Side-chain changes in a nanobody against the alkene monooxygenase gamma subunit

The target was the gamma subunit of the oxygenase component of a bacterial alkene monooxygenase system.

Target sequence: MSLFPIVGRFVGDFVPHLVAVDTSDTIDQIAEKVAVHTVGRRLPPDPTATGYEVLLDGETLDGGATLEAIMTKREMLPLQWFDVRFKK

Starting nanobody, numbered sequentially along the chain: QVQLVETGGGLVQPGGSLRLSCTASGFQSDDSFMNWVRQAPGKGLEWLSGWNTFGGTISYADSVKGRFTISRDNAKNTLYLQMNSLQPDDTAVYFCARADFWRSGGRESFKRYWGQGTQVTVSS

Here is the predicted structure of the unmutated complex.
């Protein structure tokens, strides 16, 4: 387990955020760490959403996967960009 | 393309201090994410501190909070890491990592940069 910096932006927000995540975090946990900077602030919560989706290079990631599992299959350098959006 | 150069590493006794510098050459951007990251021998990368220029937010890993201070000289395009109360487990190669983000004419751009690192050794 170790801290890893990402750049996350919630879809609809103008502002990307530097977020420190743990390599043991699930993709769903990373989504929450990004969303907290936008949802309920610059964007309202969406009552129809069933959660969040996380995109890496345009690909939706499995919410149950850990970051370290993703990193094993892909070379990932610090400050990787992640998009986060409401899951419908 | 931005190039990052880290300097200021060296050998220091436990309890000592060092100040690392990271000098960037290249674009200034509307938003920058400036970071210090380290890699101890045989270990993975560990994030230490970062600066998000939007809102001026600075953050630290718990392992270094209170001992390390990040600062910036915009005129010199230089990021600093002041390290106090160094201990042997702070021994690592220290990297500067920078991500630039900018908008122009409705388009967005994002680029990441890494330095070559500077060695810090804390030993009696």
């Amino acid at each position: 387990m170790s801290l890893f910096p990402i750049v996350g932006r919630f879809v609809g927000d103008f502002v990307p955020h530097l977020v420190a995540v743990d390599t043991s975090d699930t993709i769903d946990q990373i989504a929450e760490k990004v969303a907290v900077h936008t949802v309920g602030r610059r964007l309202p919560p969406d009552p129809t959403a069933t959660g969040y989706e996380v995109l890496l290079d345009g690909e939706t990631l499995d919410g149950g996967a850990t970051l370290e599992a993703i990193m094993t299959k892909r070379e990932m350098l610090p400050l990787q960009w992640f998009d986060v959006r409401f899951k419908k | 393309q931005v190039q990052l150069v880290e300097t200021g590493g060296g050998l220091v006794q436990p309890g000592g201090s060092l100040r690392l510098s990271c000098t960037a050459s290249g674009f200034q951007s509307d938003d920058s994410f400036m970071n210090w990251v380290r890699q101890a021998p045989g270990k993975g990368l560990e994030w230490l501190s970062g600066w998000n220029t939007f809102g001026g937010t600075i953050s630290y890993a718990d392992s270094v909070k209170g001992r390390f201070t990040i600062s910036r000289d915009n005129a010199k395009n230089t990021l600093y890491l002041q390290m106090n109360s160094l201990q042997p487990d702070d021994t690592a190669v220290y990297f500067c990592a920078r991500a630039d983000f900018w908008r122009s004419g409705g388009r967005e751009s994002f680029k990441r940069y890494w330095g070559q690192g500077t060695q810090v050794t804390v030993s009696s």

All structures and effects on binding described here were predicted by computer, and none was measured.

1. Methionine in place of Glu108, in the binder's CDR3, was expected to enhance affinity over the starting design. The glutamate had formed a salt bridge with target Arg9, whereas methionine lay against target Pro16. An exposed ion pair competes with water and often yields little, so a nonpolar contact with the proline ring may have been worth more. This mutant became the parent.

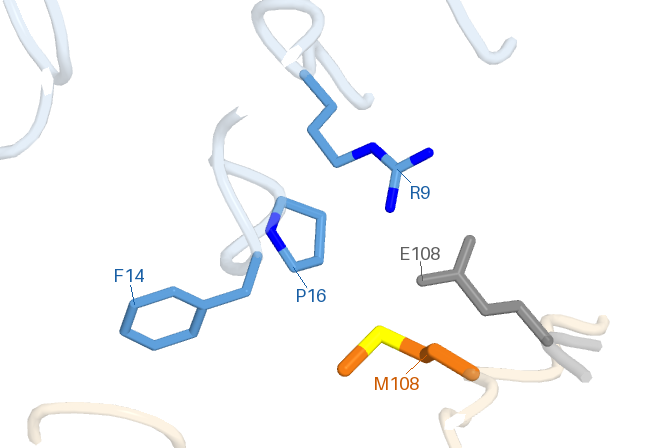
Methionine (orange) in place of binder Glu108 (gray), with target Arg9, Phe14 and Pro16 in blue. Dashes in these pictures mark polar contacts in a single prediction; the description keeps to bonds found in a majority of the models.

2. Leucine in place of Ala99, also in CDR3, was predicted to stabilize the complex. Alanine had only grazed target Val7 and Leu79, while leucine packed against both and reached target Trp81, probably filling space on this hydrophobic patch. Binder Asn35 and Ala97 also gained contact with target Leu79, and binder Val37 with target Pro78, although binder Phe54 lost target Pro16. The change was carried forward.

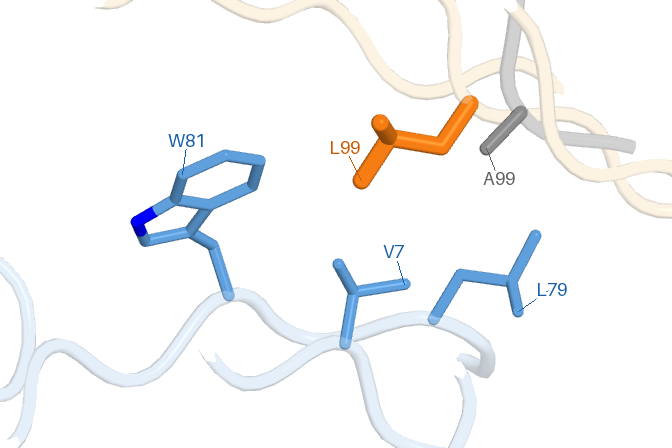
Leucine in place of binder Ala99, with target Val7, Leu79 and Trp81.

3. With glutamine in place of Gly55 in CDR2, the nanobody was far less likely to bind, by the model. The glycine had made no consistent contact with the target, and the mutant could not be placed reliably. Glycine allows backbone shapes that other residues resist, but the contacts did not explain the loss. The parent was kept.

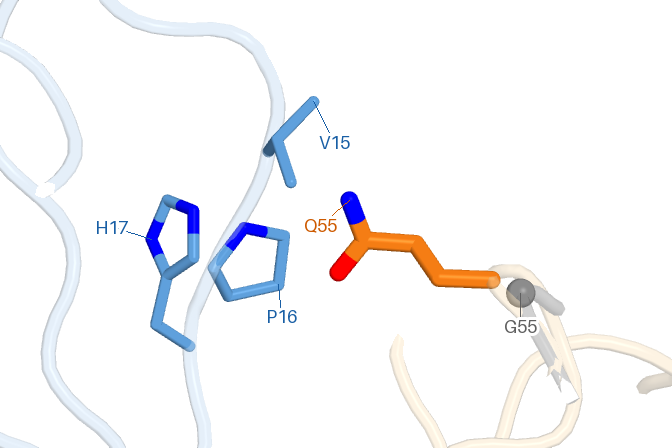
Glutamine in place of binder Gly55, with target Val15, Pro16 and His17.

4. Glutamine in place of Gly55, alanine in place of Leu99 and tyrosine in place of Phe110 were together predicted to be beneficial. In CDR3, Phe110 had rested on target Trp81; tyrosine kept that contact, added target Val7 and hydrogen-bonded to the backbone of target Leu79 and Trp81. The restored Ala99 packed only against target Leu79, and the neighboring contacts gained with leucine disappeared. Binder Gln55 merely brushed target His17 and Arg42. Elsewhere, binder Phe54 met target Pro16, binder Phe101 met target Val7, and binder Arg112 gained a hydrogen bond to the backbone of target Pro78. The tyrosine hydroxyl was a plausible contributor, but no single change could be credited, and it was unclear why Gln55 was now tolerated. The triple mutant became the parent.

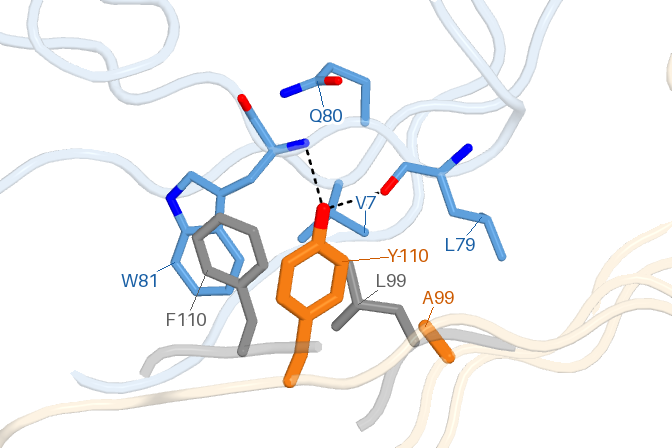
Tyrosine in place of Phe110 and alanine in place of Leu99 in the binder, with target Val7, Leu79, Gln80 and Trp81.

5. Glutamate in place of Phe33, leucine in place of Phe101 and methionine in place of Tyr110 were jointly expected to reduce affinity sharply. In the parent, Phe33 of CDR1 covered target Val7, Pro16, His17 and Leu18, while Phe101 and Tyr110 of CDR3 shared target Val7 and Trp81. No dependable arrangement emerged for the mutant. Removing three rings and bringing a charge to a largely nonpolar surface probably cost too much, though the effects could not be separated. None was kept.

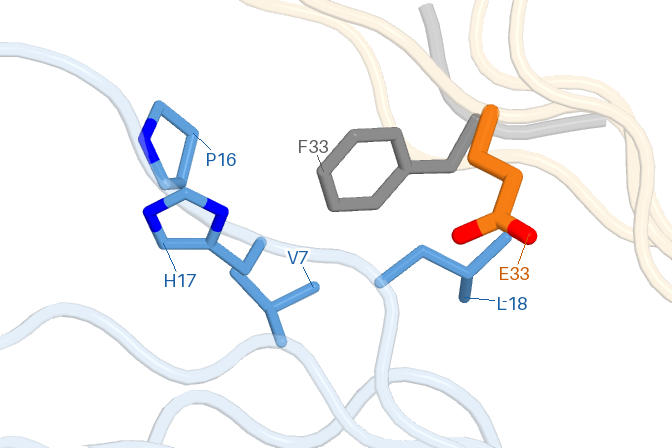
Glutamate in place of binder Phe33, overlaid on the parent's pose, with target Val7, Pro16, His17 and Leu18.

6. Histidine in place of Phe33 was predicted to be strongly deleterious. It stayed against target His17 and Leu18 and hydrogen-bonded to the backbone of target Pro16, but gave up the packing on target Val7 and Pro16. In the binder's framework, Trp47 lost target Phe4, and Trp114 shifted from target Leu77 to Pro78. The new hydrogen bond apparently did not compensate for a smaller, more polar ring at a hydrophobic site, and phenylalanine stayed.

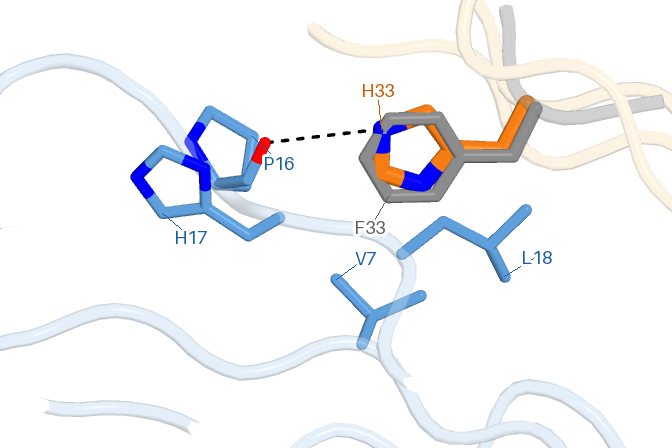
Histidine in place of binder Phe33, with target Val7, Pro16, His17 and Leu18.

7. Glycine in place of Tyr110 left the nanobody less likely to bind, by the model. The contact with target Val7 and the hydrogen bonds to the target backbone vanished, leaving only a faint touch on target Trp81. This suggested that the tyrosine side chain helped to hold CDR3 on the target, and the parent was retained.

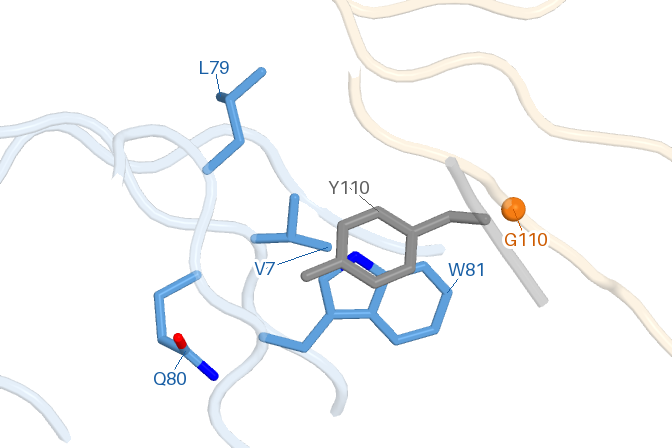
Glycine in place of binder Tyr110, with target Val7, Leu79, Gln80 and Trp81.

8. Asparagine in place of Tyr110 was predicted to destabilize the complex greatly. It still lay against target Trp81 but reproduced neither tyrosine's hydrogen bonds nor its contact with target Val7. Binder Arg112 lost its bond to the backbone of target Pro78, while binder Trp114 gained contact with that proline. A short amide, partly buried without partners, may cost more than an empty space, which could explain why it fared worse than glycine. Tyrosine remained.

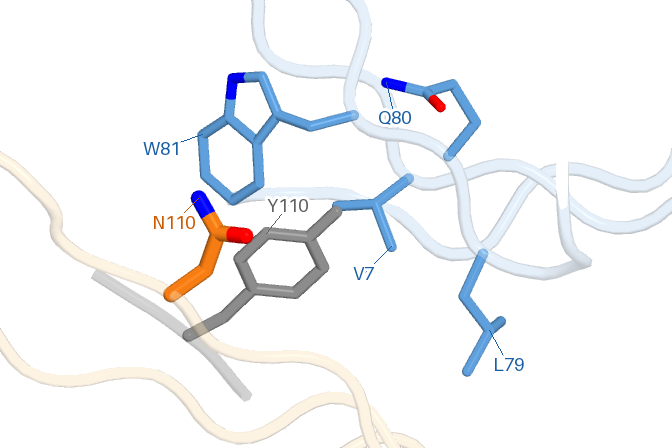
Asparagine in place of binder Tyr110, with target Val7, Leu79, Gln80 and Trp81.

9. A mutant with aspartate in place of Phe33, tryptophan in place of Phe101 and tyrosine in place of Arg112 was much less likely to bind, by the model. Its position on the target was uncertain. In the parent's CDR3, Arg112 had hydrogen-bonded to the backbone of target Leu77 and Pro78 and leaned on target Leu79. Losing those bonds, burying a charge at binder position 33 or crowding position 101 could each have contributed. The parent was unchanged.

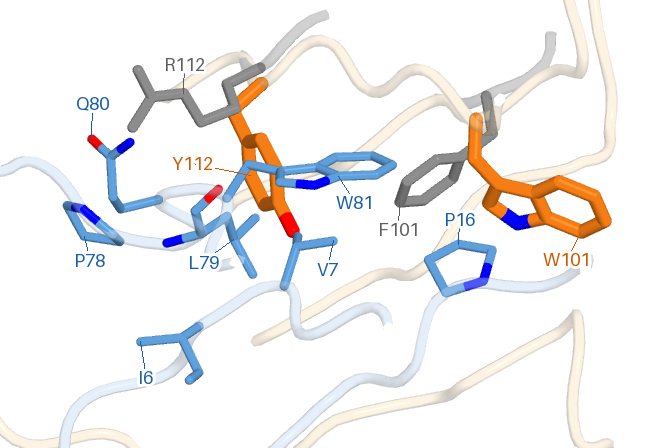
Tyrosine in place of binder Arg112 and tryptophan in place of binder Phe101, overlaid on the parent's pose, with target residues including Val7, Pro16, Leu79 and Trp81.

10. Valine in place of Met108 was expected to reduce affinity. Methionine had packed against target Pro16, whereas valine only skimmed target Phe14. Both are nonpolar, so the difference probably lay in shape, with the short, branched valine unable to reach as far. Methionine was kept.

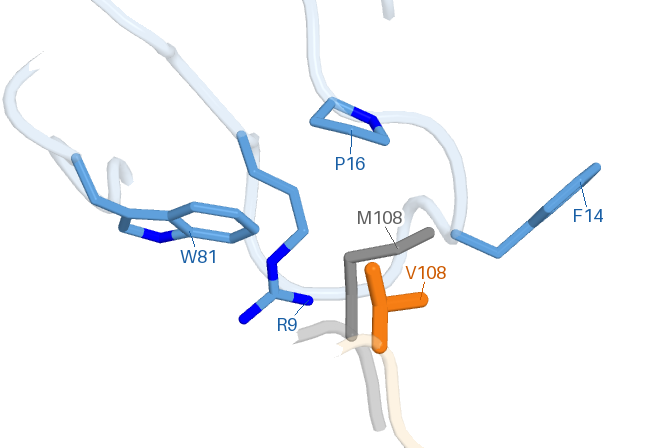
Valine in place of binder Met108, with target Arg9, Phe14, Pro16 and Trp81.

11. Methionine in place of Phe33 was predicted to be neutral. It covered the same target residues as the ring had: Val7, Pro16, His17 and Leu18. Set beside the histidine mutant, this implied that the site needed nonpolar bulk more than aromaticity. With no clear advantage to the change, the parent kept phenylalanine.

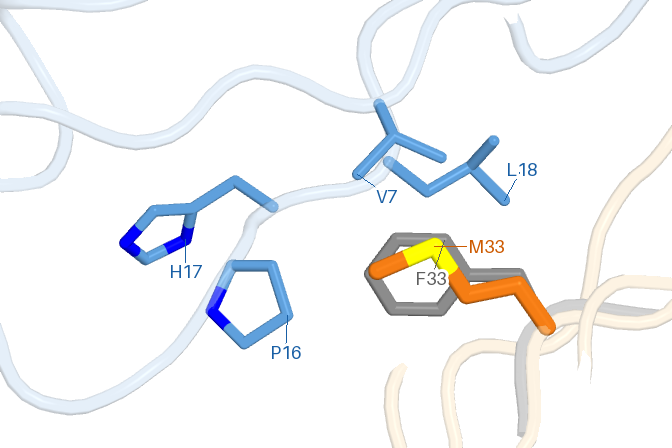
Methionine in place of binder Phe33, with target Val7, Pro16, His17 and Leu18.

12. Arginine in place of Asn35, in CDR1, was predicted to be highly deleterious. The asparagine had sat against target Leu18, and the mutant found no well-defined fit. A long, charged side chain was probably hard to accommodate beside that leucine. The change was dropped.

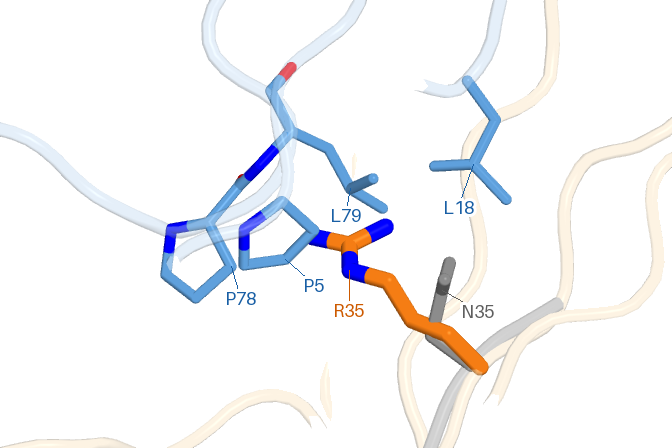
Arginine in place of binder Asn35, overlaid on the parent's pose, with target Pro5, Leu18, Pro78 and Leu79.

13. With aspartate in place of Ala97, at the base of CDR3, affinity was expected to fall steeply. Alanine had made only glancing contact with target Leu79, and no trustworthy complex was obtained for the mutant. A carboxylate here may have been cut off from water next to the leucine, or may have disturbed the base of the loop. Alanine was retained.

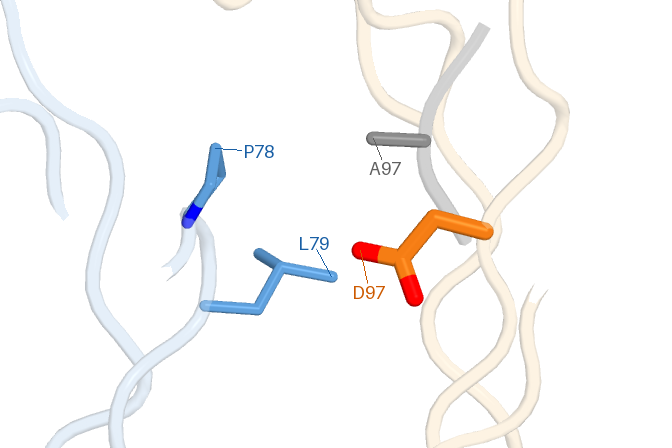
Aspartate in place of binder Ala97, with target Pro78 and Leu79.

14. Proline in place of Gly50, in CDR2, was predicted to destabilize the complex severely. Glycine had scarcely touched target Leu18, so there was little direct contact to lose, yet the model could not settle on a binding mode. Proline restricts the backbone and removes an amide hydrogen, and may have distorted this part of the nanobody. The parent stood.

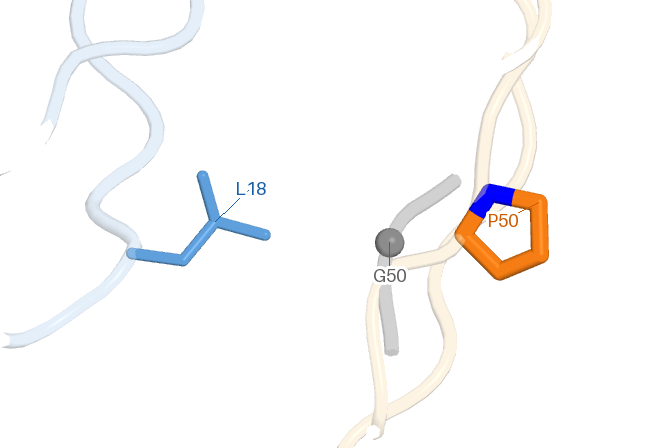
Proline in place of binder Gly50, with target Leu18.

15. Serine in place of Asn52, in CDR2, made the nanobody more likely to bind, by the model. Both side chains had only marginal contact with target Leu18. The difference appeared at binder Gln55, which now hydrogen-bonded to the backbone of target Pro16 and packed against target His17. The smaller serine probably acted indirectly, letting the loop bring the glutamine into position. This mutant became the parent.

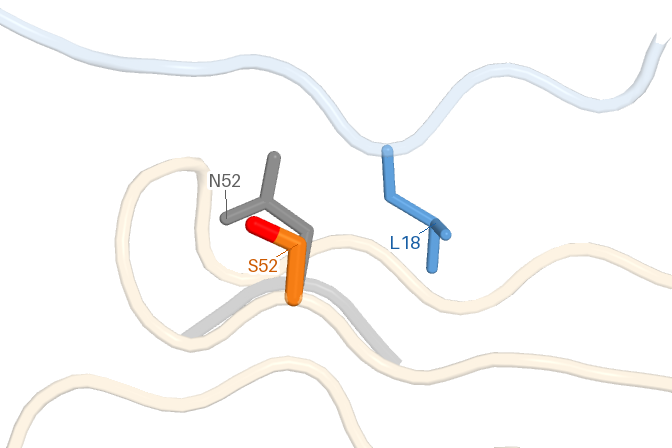
Serine in place of binder Asn52, with target Leu18.

16. Glutamate in place of Phe101 was expected to reduce affinity greatly. The ring had lain against target Val7, Pro16 and Trp81, and the mutant had no convincing placement. These side chains offer a broad hydrophobic surface and no countercharge, which probably made a carboxylate a poor substitute. Phenylalanine stayed.

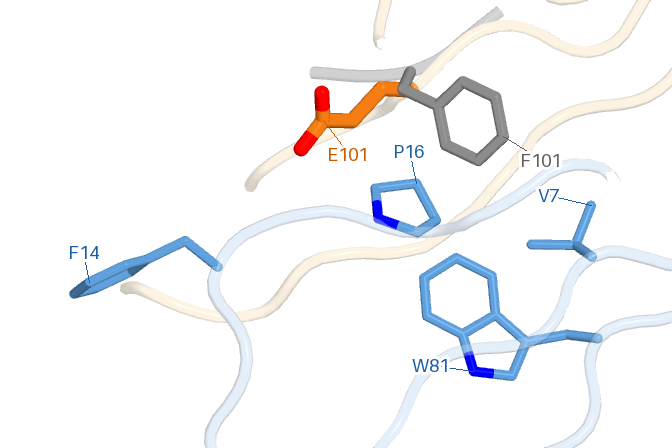
Glutamate in place of binder Phe101, overlaid on the parent's pose, with target Val7, Phe14, Pro16 and Trp81.

17. Leucine in place of Asn35 was predicted to be strongly deleterious. The side chain traded target Leu18 for target Pro5 and Leu79. Binder Gln55 and Ile58 moved against target Leu18, and the glutamine's hydrogen bond switched from the backbone of target Pro16 to that of Leu18. Meanwhile, backbone hydrogen bonds were lost between binder Leu45 and target Ser2, and between binder Trp47 and target Leu3. Leucine seemed to shift the whole interface, gaining nonpolar contacts at the expense of the framework's hold. It was not adopted.

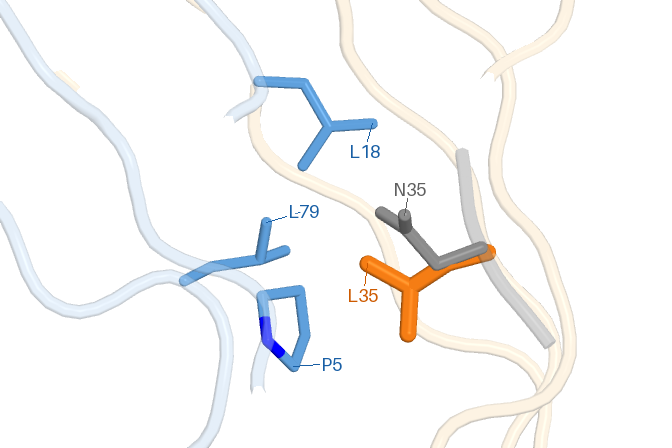
Leucine in place of binder Asn35, with target Pro5, Leu18 and Leu79.

18. Isoleucine in place of Phe54, valine in place of Arg103 and tryptophan in place of Arg112 were together predicted to destabilize the complex severely. Binder Phe54 in CDR2 had covered target Val15 and Pro16. In CDR3, Arg103 had hydrogen-bonded to the target backbone at Phe14, and Arg112 at target Leu77 and Pro78. The mutant could not be positioned with confidence. Losing two long hydrogen-bond donors was a plausible cause, but no change was tested alone. The parent was kept.

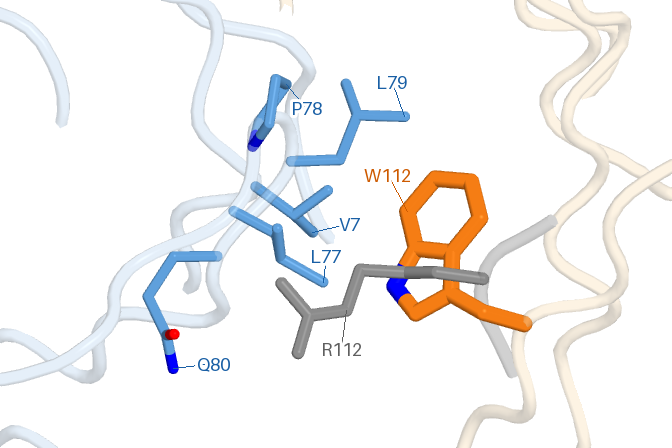
Tryptophan in place of binder Arg112, with target Val7, Leu77, Pro78, Leu79 and Gln80.

The best design overall was mutant 15, which had a confidently predicted interface and was, by the model, far more likely to bind than the starting nanobody. It carried serine in place of Asn52, glutamine in place of Gly55, methionine in place of Glu108 and tyrosine in place of Phe110.

Final sequence: QVQLVETGGGLVQPGGSLRLSCTASGFQSDDSFMNWVRQAPGKGLEWLSGWSTFQGTISYADSVKGRFTISRDNAKNTLYLQMNSLQPDDTAVYFCARADFWRSGGRMSYKRYWGQGTQVTVSS

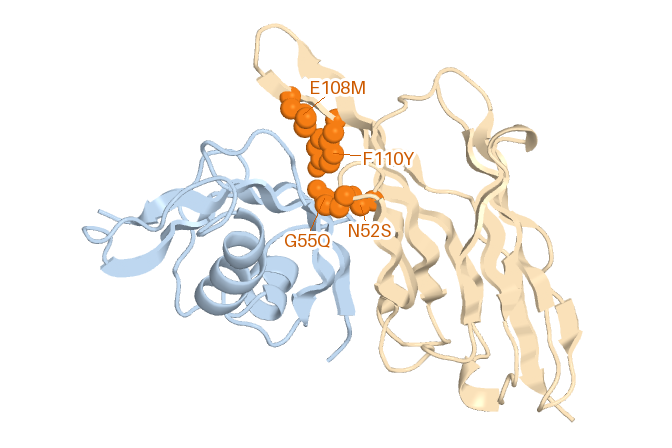
The final complex, with the target in pale blue, the binder in pale orange and the side chains that differ from the start as orange spheres.

The predictions favored a binder that covered the target's hydrophobic surface at Val7, Pro16, Leu18, Leu79 and Trp81 with large, mostly nonpolar side chains. On the binder, that meant phenylalanine or methionine at 33, phenylalanine at 101, the long reach of methionine at 108, and tyrosine at 110, which combined packing with hydrogen bonds. Leucine at 99 was favored alongside Phe110 but was never tried with Tyr110.

Around this core, the favored polar contacts went to the target's backbone. They came from binder Gln55, Arg103 and Arg112, and from the main chain of binder Leu45 and Trp47, while binder Phe54 and Trp114 added packing. Compact residues were preferred at the binder's supporting positions: Asn35, Gly50, Ser52 and Ala97. Gln55 depended on its setting, and formed its hydrogen bond only once Ser52 was present.

The predictions argued against charge at binder positions 35, 97 and 101, a polar residue at 33, short side chains at 108 and 110, and proline at 50. They also disfavored leucine at 35, where new nonpolar contacts came with the loss of the framework's backbone hydrogen bonds.